The target was a TetR family transcriptional regulator.

Target sequence: MSRETLLADAVEHFARHGIGDASLRSIATAIGTSHRMLIYHFGSRDGLLAEVVRTVEQQQRDLLAQLDAEDLSVEQQAEQFWRRVTEASLVYGPLFFELSAHAMQGLPHTEALKADLITVWLPPLTDLCVKAGVPPDQAPAYARLGLAAARGLLFDLLLTDDRPAVDEASALLNRLFTLPSPS

Starting minibinder sequence: SFRAMLFAQIFIAASGSAAVRQGLKEAMKSMLDKFKKKGDKLTPEEKEEAKYLQEIFDILFKND

In silico complex, binder last:
Amino acid sequence: MSRETLLADAVEHFARHGIGDASLRSIATAIGTSHRMLIYHFGSRDGLLAEVVRTVEQQQRDLLAQLDAEDLSVEQQAEQFWRRVTEASLVYGPLFFELSAHAMQGLPHTEALKADLITVWLPPLTDLCVKAGVPPDQAPAYARLGLAAARGLLFDLLLTDDRPAVDEASALLNRLFTLPSPS
Amino acid sequence: SFRAMLFAQIFIAASGSAAVRQGLKEAMKSMLDKFKKKGDKLTPEEKEEAKYLQEIFDILFKND
Repeated sequence: MSRETLLADAVEHFARHGIGDASLRSIATAIGTSHRMLIYHFGSRDGLLAEVVRTVEQQQRDLLAQLDAEDLSVEQQAEQFWRRVTEASLVYGPLFFELSAHAMQGLPHTEALKADLITVWLPPLTDLCVKAGVPPDQAPAYARLGLAAARGLLFDLLLTDDRPAVDEASALLNRLFTLPSPS
Repeated sequence: SFRAMLFAQIFIAASGSAAVRQGLKEAMKSMLDKFKKKGDKLTPEEKEEAKYLQEIFDILFKND
């Protein structure tokens, strides 16, 4: 079985069941291979998990890159993109939050992930808030609140499956960042 | 409206990983390219939307 096939199978398995404290042997059984094959390709449990992080990023990128609607309006293309983001978030959200918890603990397989979770987003989101009319001295706080709220709503949805309540909260969040028209 | 929809959806995309950020960049580029192909055939509203989309793209990705 190829290294790439083993990685894809591991990512799919972890997306459904989480990583937890599963041993390399139990992982091998779950994805239909041997402990020896996983050691051969990845060296260790940490080696496999580091490649899983990289593979999740690549699979999300591939899913989002396939915009194939030639006759859609710009608004319809935006709606298609957001549906794909939502689908990816529901599939990979539990794993994303587990890996985030590992990053909070400083676990070595998440070193590449740490910079990408918050700090890459805050400067551009702050600038966006300023463009939307937020006073510059308040814009960093608005950006941080918006990012935290969006992630918190995804976390809520994954735990409660209460789409109507989460949608209501999302609408409120959107109103917080909607500016009055200048007169 | 287009502006309110775009603003909210950027924060939703930002809740994701670096791969989602790159996907947003590519999607916005594709939308901007379609506006450019229409050129003078754009309605006044579409011209405003294209200008806003370009400004947001520049803000989000100016350091790339």

All structures and binding effects here were computed rather than measured, and may be mistaken.

The starting binder, as the first template, received Gly16 to Met, Arg21 to Val and Ala27 to Leu. On the target, Gly16 had grazed Trp121 and Arg151, Arg21 had touched Trp121, and Ala27 had touched Phe81. What these mutations produced was tighter predicted binding, and the mutant became the template. Met16 reached target Val85 and Ser89, Val21 kept Trp121, and Leu27 added Leu67, Gln77 and Ala78. Fuller hydrophobic packing probably helped, though no mutation was tested alone.

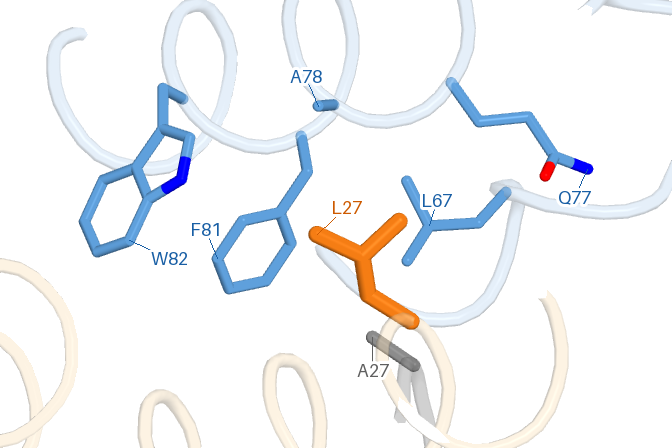
Binder Ala27 to Leu, with the old side chain gray, the new one orange, and target Leu67, Gln77, Ala78, Phe81 and Trp82 blue. Throughout, dashed lines are the polar contacts of just the one model drawn; some don't hold up in repeat predictions, and the text doesn't count them.

The next mutant combined Ala8 to Lys, Phe11 to Gly and Glu55 to Val. Ala8 had touched target Asn174, Phe11 had nestled among Leu125, Leu128, Cys129, Ala143 and Gly146, and Glu55 had formed a salt bridge with Lys131. The binder bearing these mutations was predicted to underperform the template by far. It could not be placed reliably on the target. Emptying a hydrophobic pocket and removing a charge pair were both plausible causes.

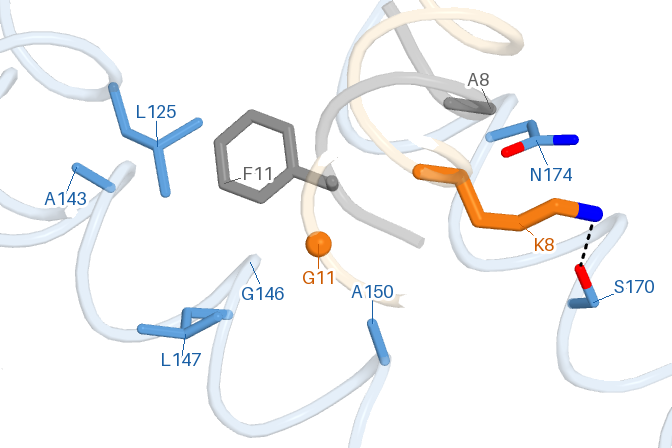
Binder Phe11 to Gly and Ala8 to Lys, with target Leu125, Ala143, Gly146 and Asn174.

In the binder's second helix, Ala18 to Pro accompanied Leu24 to Ile. Ala18 had brushed target Glu57 and Trp121, while Leu24 had rested on Phe81. Swapping these in left a much weaker predicted binder. Pro18 met target Glu57 and Asp116, and Ile24 met Phe81 and Trp82, so the contacts did not explain the loss.

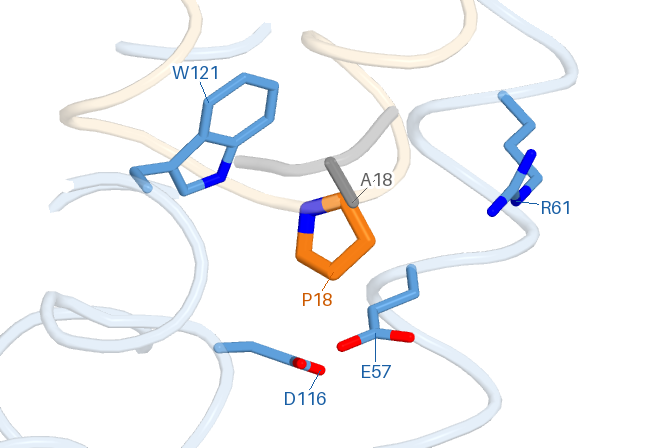
Binder Ala18 to Pro, with target Glu57, Arg61, Asp116 and Trp121.

Val20 to Glu was paired with Leu60 to Ile. Val20 had lain against target Leu64 and Val85, and Leu60 had skimmed Pro124. The computed binding outlook was strongly negative. No dependable bound structure emerged. Burying a carboxylate among hydrophobic side chains is costly, which made Glu20 the likelier cause.

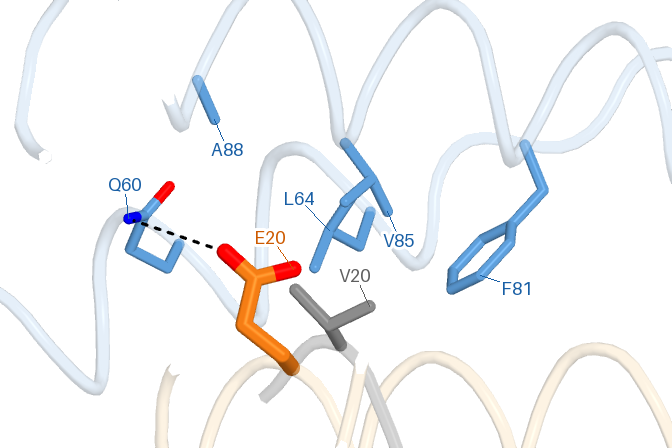
Binder Val20 to Glu, with target Leu64, Phe81 and Val85.

Leu24 to Phe, Met31 to Ile and Ile56 to Glu came together. On the target, Leu24 had contacted Phe81, Met31 had met Val74, and Ile56 had touched Leu128 and Lys131. What this set produced was far weaker predicted binding. The binder's position was uncertain, but a charge beside target Leu128 or crowding at Phe81 could have been responsible.

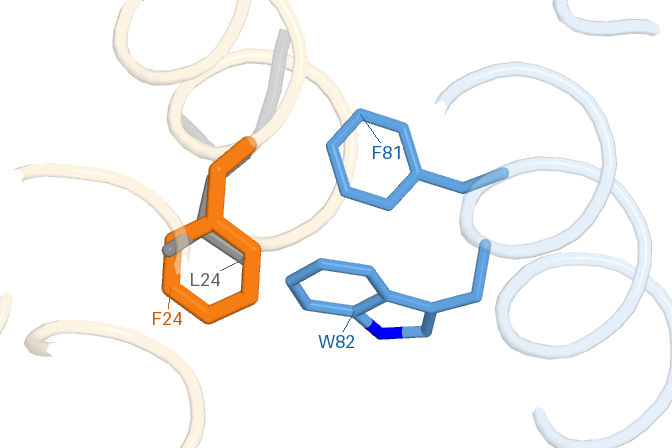
Binder Leu24 to Phe, with target Phe81 and Trp82.

Ala18 to Phe and Val20 to Phe altered the start of the second helix. Ala18 had lightly touched target Glu57 and Trp121, and Val20 had sat against Leu64 and Val85. The binder bearing both fell far short of the template in the prediction. Its placement was unresolved, perhaps because the rings were too bulky for this stretch.

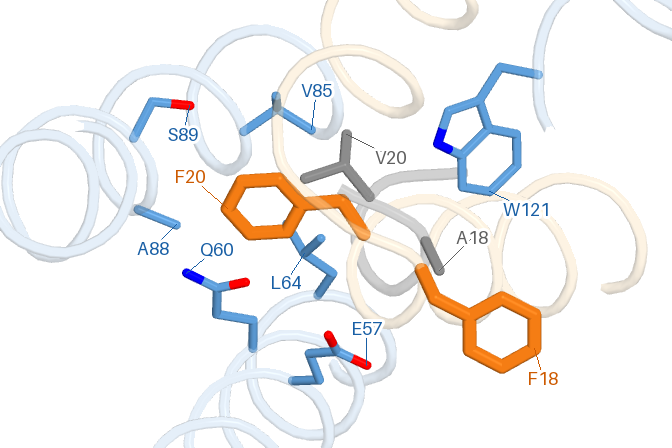
Binder Val20 to Phe and Ala18 to Phe, with target Glu57, Leu64, Val85 and Trp121.

The first helix received Ala4 to Ser, Phe7 to Val and Phe11 to Tyr. Ala4 had grazed target Asn174 and Thr178, Phe7 had covered Leu128, Cys129, Ala132 and Phe177, and Phe11 had filled its pocket. Swapping these in left the binder with lower expected affinity. Ser4 touched target Thr178, Val7 had no lasting contact, and Tyr11 traded Leu128 and Cys129 for Leu147 and Phe177. The tyrosine hydroxyl may have suited the nonpolar pocket poorly.

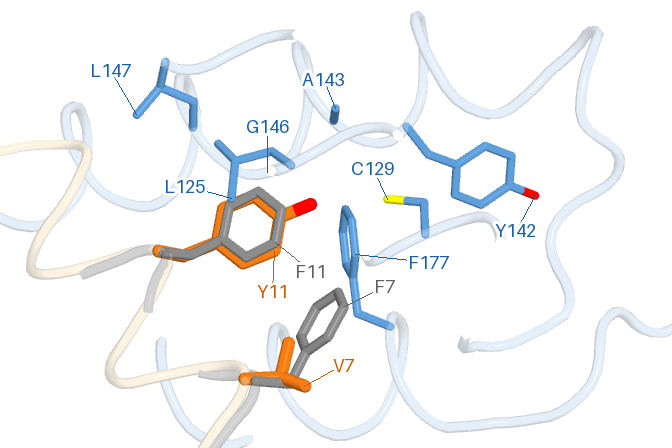
Binder Phe11 to Tyr and Phe7 to Val, with target Leu125, Cys129, Leu147 and Phe177.

Another mutant carried Ala4 to Val, Ala19 to Leu and Lys34 to Asp. Ala4 had brushed target Asn174 and Thr178, and Ala19 had faced Glu57, Gln60 and Arg61. Lys34 had touched target Val74 and Gln77 and hydrogen-bonded to the Leu72 backbone. The predicted binding outlook was sharply negative. No trustworthy complex was obtained. Leucine may have crowded a polar patch, and aspartate could not replace lysine as a hydrogen-bond donor.

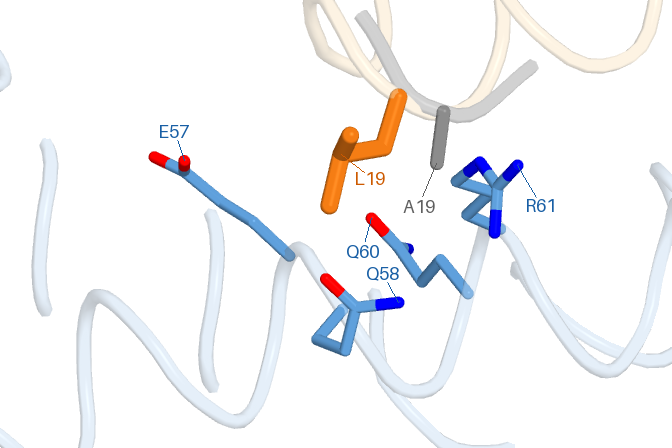
Binder Ala19 to Leu, with target Glu57, Gln60 and Arg61.

Gln9 to Ser was tried with Ser15 to Trp. Gln9 had leaned on target Trp82, while Ser15 had fitted against Ala150 and Arg151, with a backbone hydrogen bond to the latter. What the pair produced was much weaker modelled binding. The mutant found no convincing position, possibly because tryptophan could not fit where serine had.

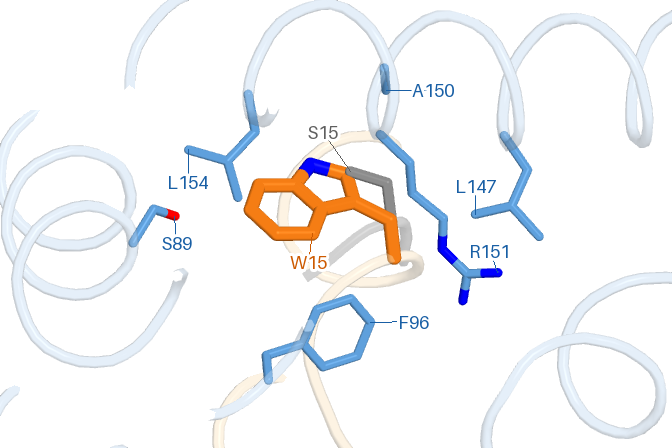
Binder Ser15 to Trp, with target Leu147, Ala150, Arg151 and Leu154.

Ala8 to Lys returned, now with Ser17 to Gly. Ala8 had touched target Asn174, and Ser17, in the loop after the first helix, had hydrogen-bonded to target Gln60. The binder bearing these mutations was predicted to outperform the template, and replaced it. Lys8 hydrogen-bonded to target Ser170 and lay along Asn174 and Phe177, while Gly17 only grazed Trp121. Either lysine's reach or an easier turn at glycine could have helped.

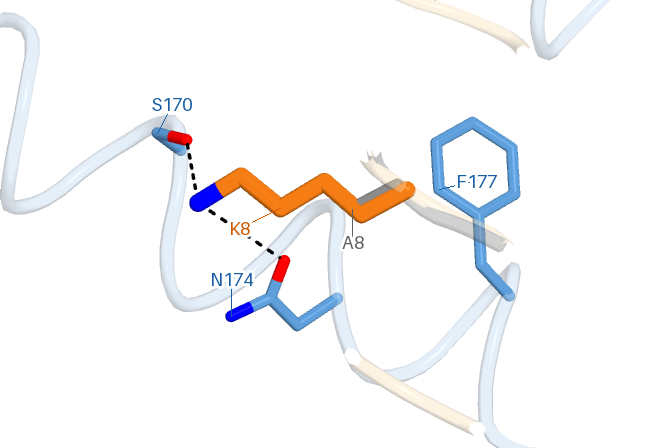
Binder Ala8 to Lys, with target Ser170, Asn174 and Phe177.

Arg3 to Glu was combined with Phe11 to Trp. Arg3 had made no consistent contact, whereas Phe11 had touched target Leu125, Cys129, Ala143, Gly146 and Phe177. Swapping these in left a weaker predicted binder. Trp11 kept the same neighbours, but binder Lys8 lost its hydrogen bond to target Ser170. The larger ring may have nudged the helix, although the charge reversal could also have mattered.

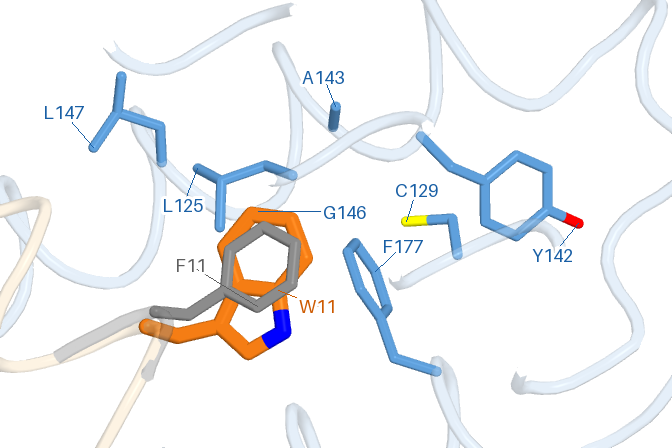
Binder Phe11 to Trp, with target Leu125, Cys129, Ala143, Gly146 and Phe177.

Ile10 to Val and Ile12 to Phe changed residues that had touched target Leu128 and Trp82, respectively. The computed binding outlook was roughly neutral, and the template stayed. Val10 kept its contact, while Phe12 added target Ala150, Leu153 and Leu173. Any benefit from the ring may have been offset by the shorter valine.

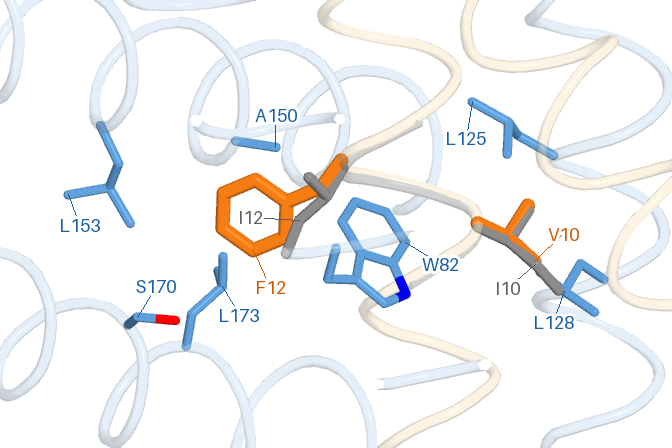
Binder Ile12 to Phe and Ile10 to Val, with target Trp82, Leu128, Ala150, Leu153 and Leu173.

Phe7 to Ala came with Lys8 to Gly. Phe7 had covered target Leu128, Ala132 and Phe177, and Lys8 had engaged Ser170, Asn174 and Phe177. What they produced was essentially unaltered predicted binding, and neither was kept. Ala7 retained only target Phe177, Gly8 skimmed Asn174, and binder Ile56 picked up target Lys131. Neither large side chain appeared essential.

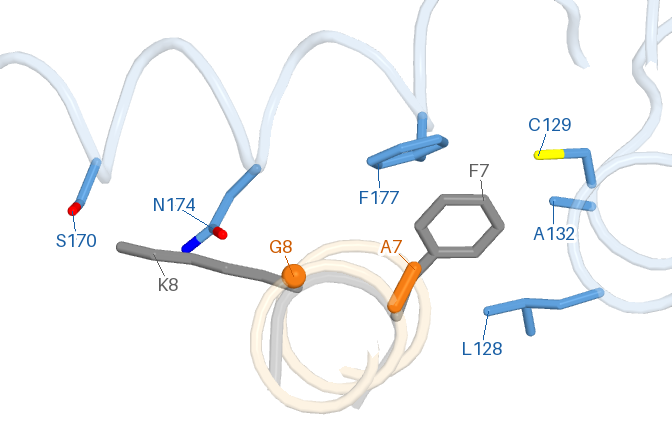
Binder Phe7 to Ala and Lys8 to Gly, with target Leu128, Ala132, Ser170, Asn174 and Phe177.

Lys8 to Asn and Ser30 to Leu replaced residues that had hydrogen-bonded to target Ser170 and Gln77, respectively. The binder bearing them was predicted to perform like the template, which was retained. Asn8 touched target Asn174, and Leu30 brushed Leu67, Val74 and Gln77. Both hydrogen bonds disappeared, as did that from binder Lys34 to target Leu72, suggesting that these bonds contributed little.

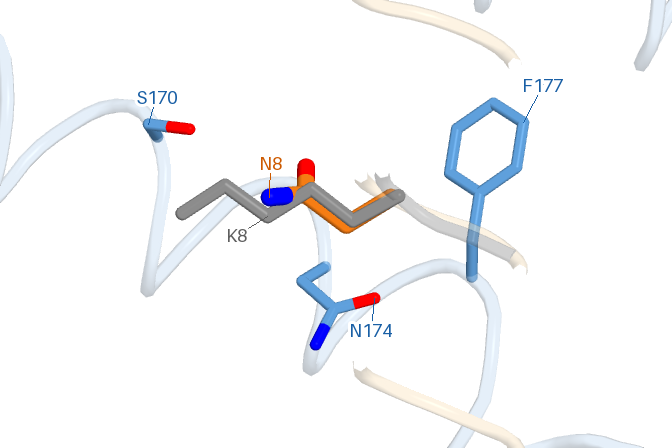
Binder Lys8 to Asn, with target Ser170, Asn174 and Phe177.

Gln9 to Met was paired with Met16 to Gly. Gln9 had rested on target Trp82, and Met16 on Val85, Ser89 and Leu154. Swapping these in left the binder weaker in the model. Met9 shifted to target Ala78, and Gly16 scarcely reached Gln60 and Phe96. Losing the packing of Met16 was the likely cost, consistent with the gain in the mutant that introduced it.

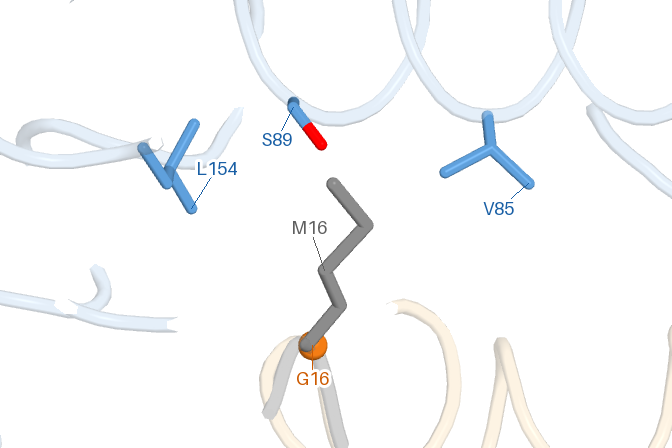
Binder Met16 to Gly, with target Val85, Ser89 and Leu154.

Lys8 to Ala accompanied Gln9 to Ile. Lys8 had contacted target Ser170, Asn174 and Phe177, and Gln9 had touched Trp82. The predicted binding outlook was about neutral, so the template stood. Both new residues met target Trp82, and Ile9 also reached Phe81. New nonpolar contacts may have balanced those lost, or lysine may have mattered little.

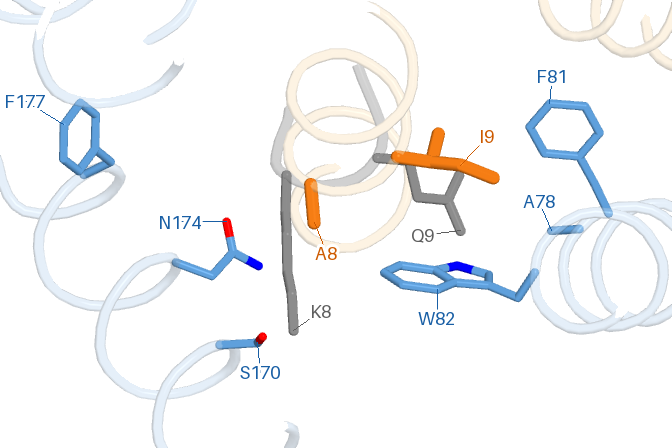
Binder Lys8 to Ala and Gln9 to Ile, with target Phe81, Trp82, Ser170 and Asn174.

Phe7 to Ile was tried with Ile12 to Phe. Phe7 had lain against target Leu128, Ala132 and Phe177, and Ile12 against Trp82. What this pairing produced was tighter predicted binding, and it became the template. Ile7 preserved its position's contacts, while Phe12 again added target Ala150, Leu153 and Leu173. Filling that hydrophobic patch probably helped, but Phe12 had brought no net gain alongside Val10, so the accompanying mutation seemed to matter.

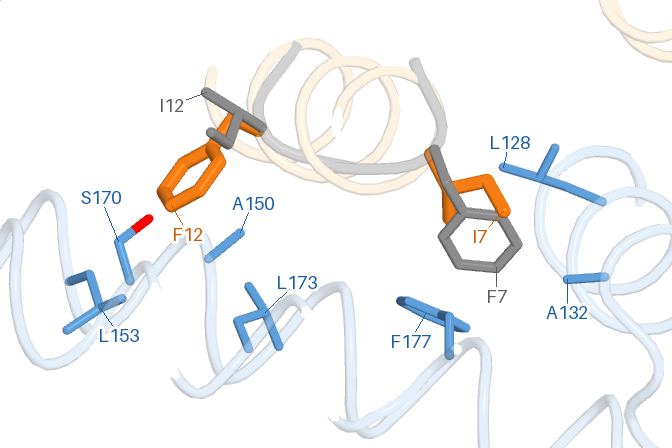
Binder Phe7 to Ile and Ile12 to Phe, with target Leu128, Ala132, Ala150, Leu153, Leu173 and Phe177.

Ser30 to Ala was combined with Tyr52 to Arg. Ser30 had hydrogen-bonded to target Gln77, and Tyr52, in the third helix, had lain against target Lys131. The binder bearing both was predicted to underperform the template greatly. Ala30 only grazed Gln77, Arg52 held no stable contact, and binder Ile7, Phe11 and Phe12 lost some packing. Because an earlier mutant had tolerated losing Ser30, the likelier cause was exchanging an aromatic ring for a positive charge near Lys131.

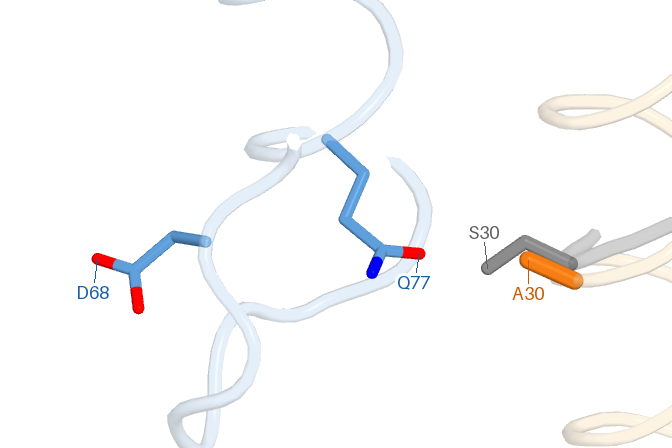
Binder Ser30 to Ala, with target Asp68 and Gln77.

The best design overall carried Phe7 to Ile, Ala8 to Lys, Ile12 to Phe, Gly16 to Met, Ser17 to Gly, Arg21 to Val and Ala27 to Leu. It was predicted to bind far better than the starting binder, with a confidently modelled interface.

Final sequence: SFRAMLIKQIFFAASMGAAVVQGLKELMKSMLDKFKKKGDKLTPEEKEEAKYLQEIFDILFKND

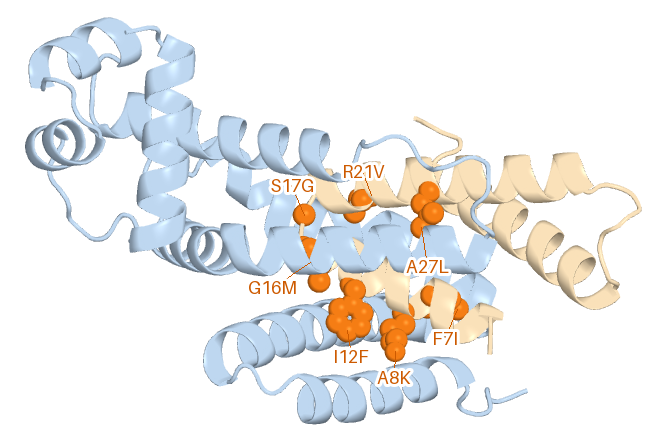
The whole final complex, with the target pale blue, the binder pale orange, and side chains that differ from the start as orange spheres.

The predictions favored a binder whose first helix filled the target's hydrophobic sites: Phe11 in the pocket by Leu125 and Ala143, Phe12 (paired with Ile7) against Trp82, Leu153 and Leu173, and Met16 against Val85 and Leu154. They also favored aliphatic Val20, Leu24 and Leu27 along target Leu64, Val85 and Phe81, and aromatic Tyr52, acidic Glu55 and nonpolar Ile56 around target Lys131. Binder positions 7 and 8 tolerated variety. The changes to avoid, each seen only alongside other mutations, were Gly, Tyr or Trp at binder position 11, Gly at 16, bulky residues at 15 and 18 to 20, Pro at 18, Ile or Phe at 24, acids at 20, 34 or 56, and Arg at 52.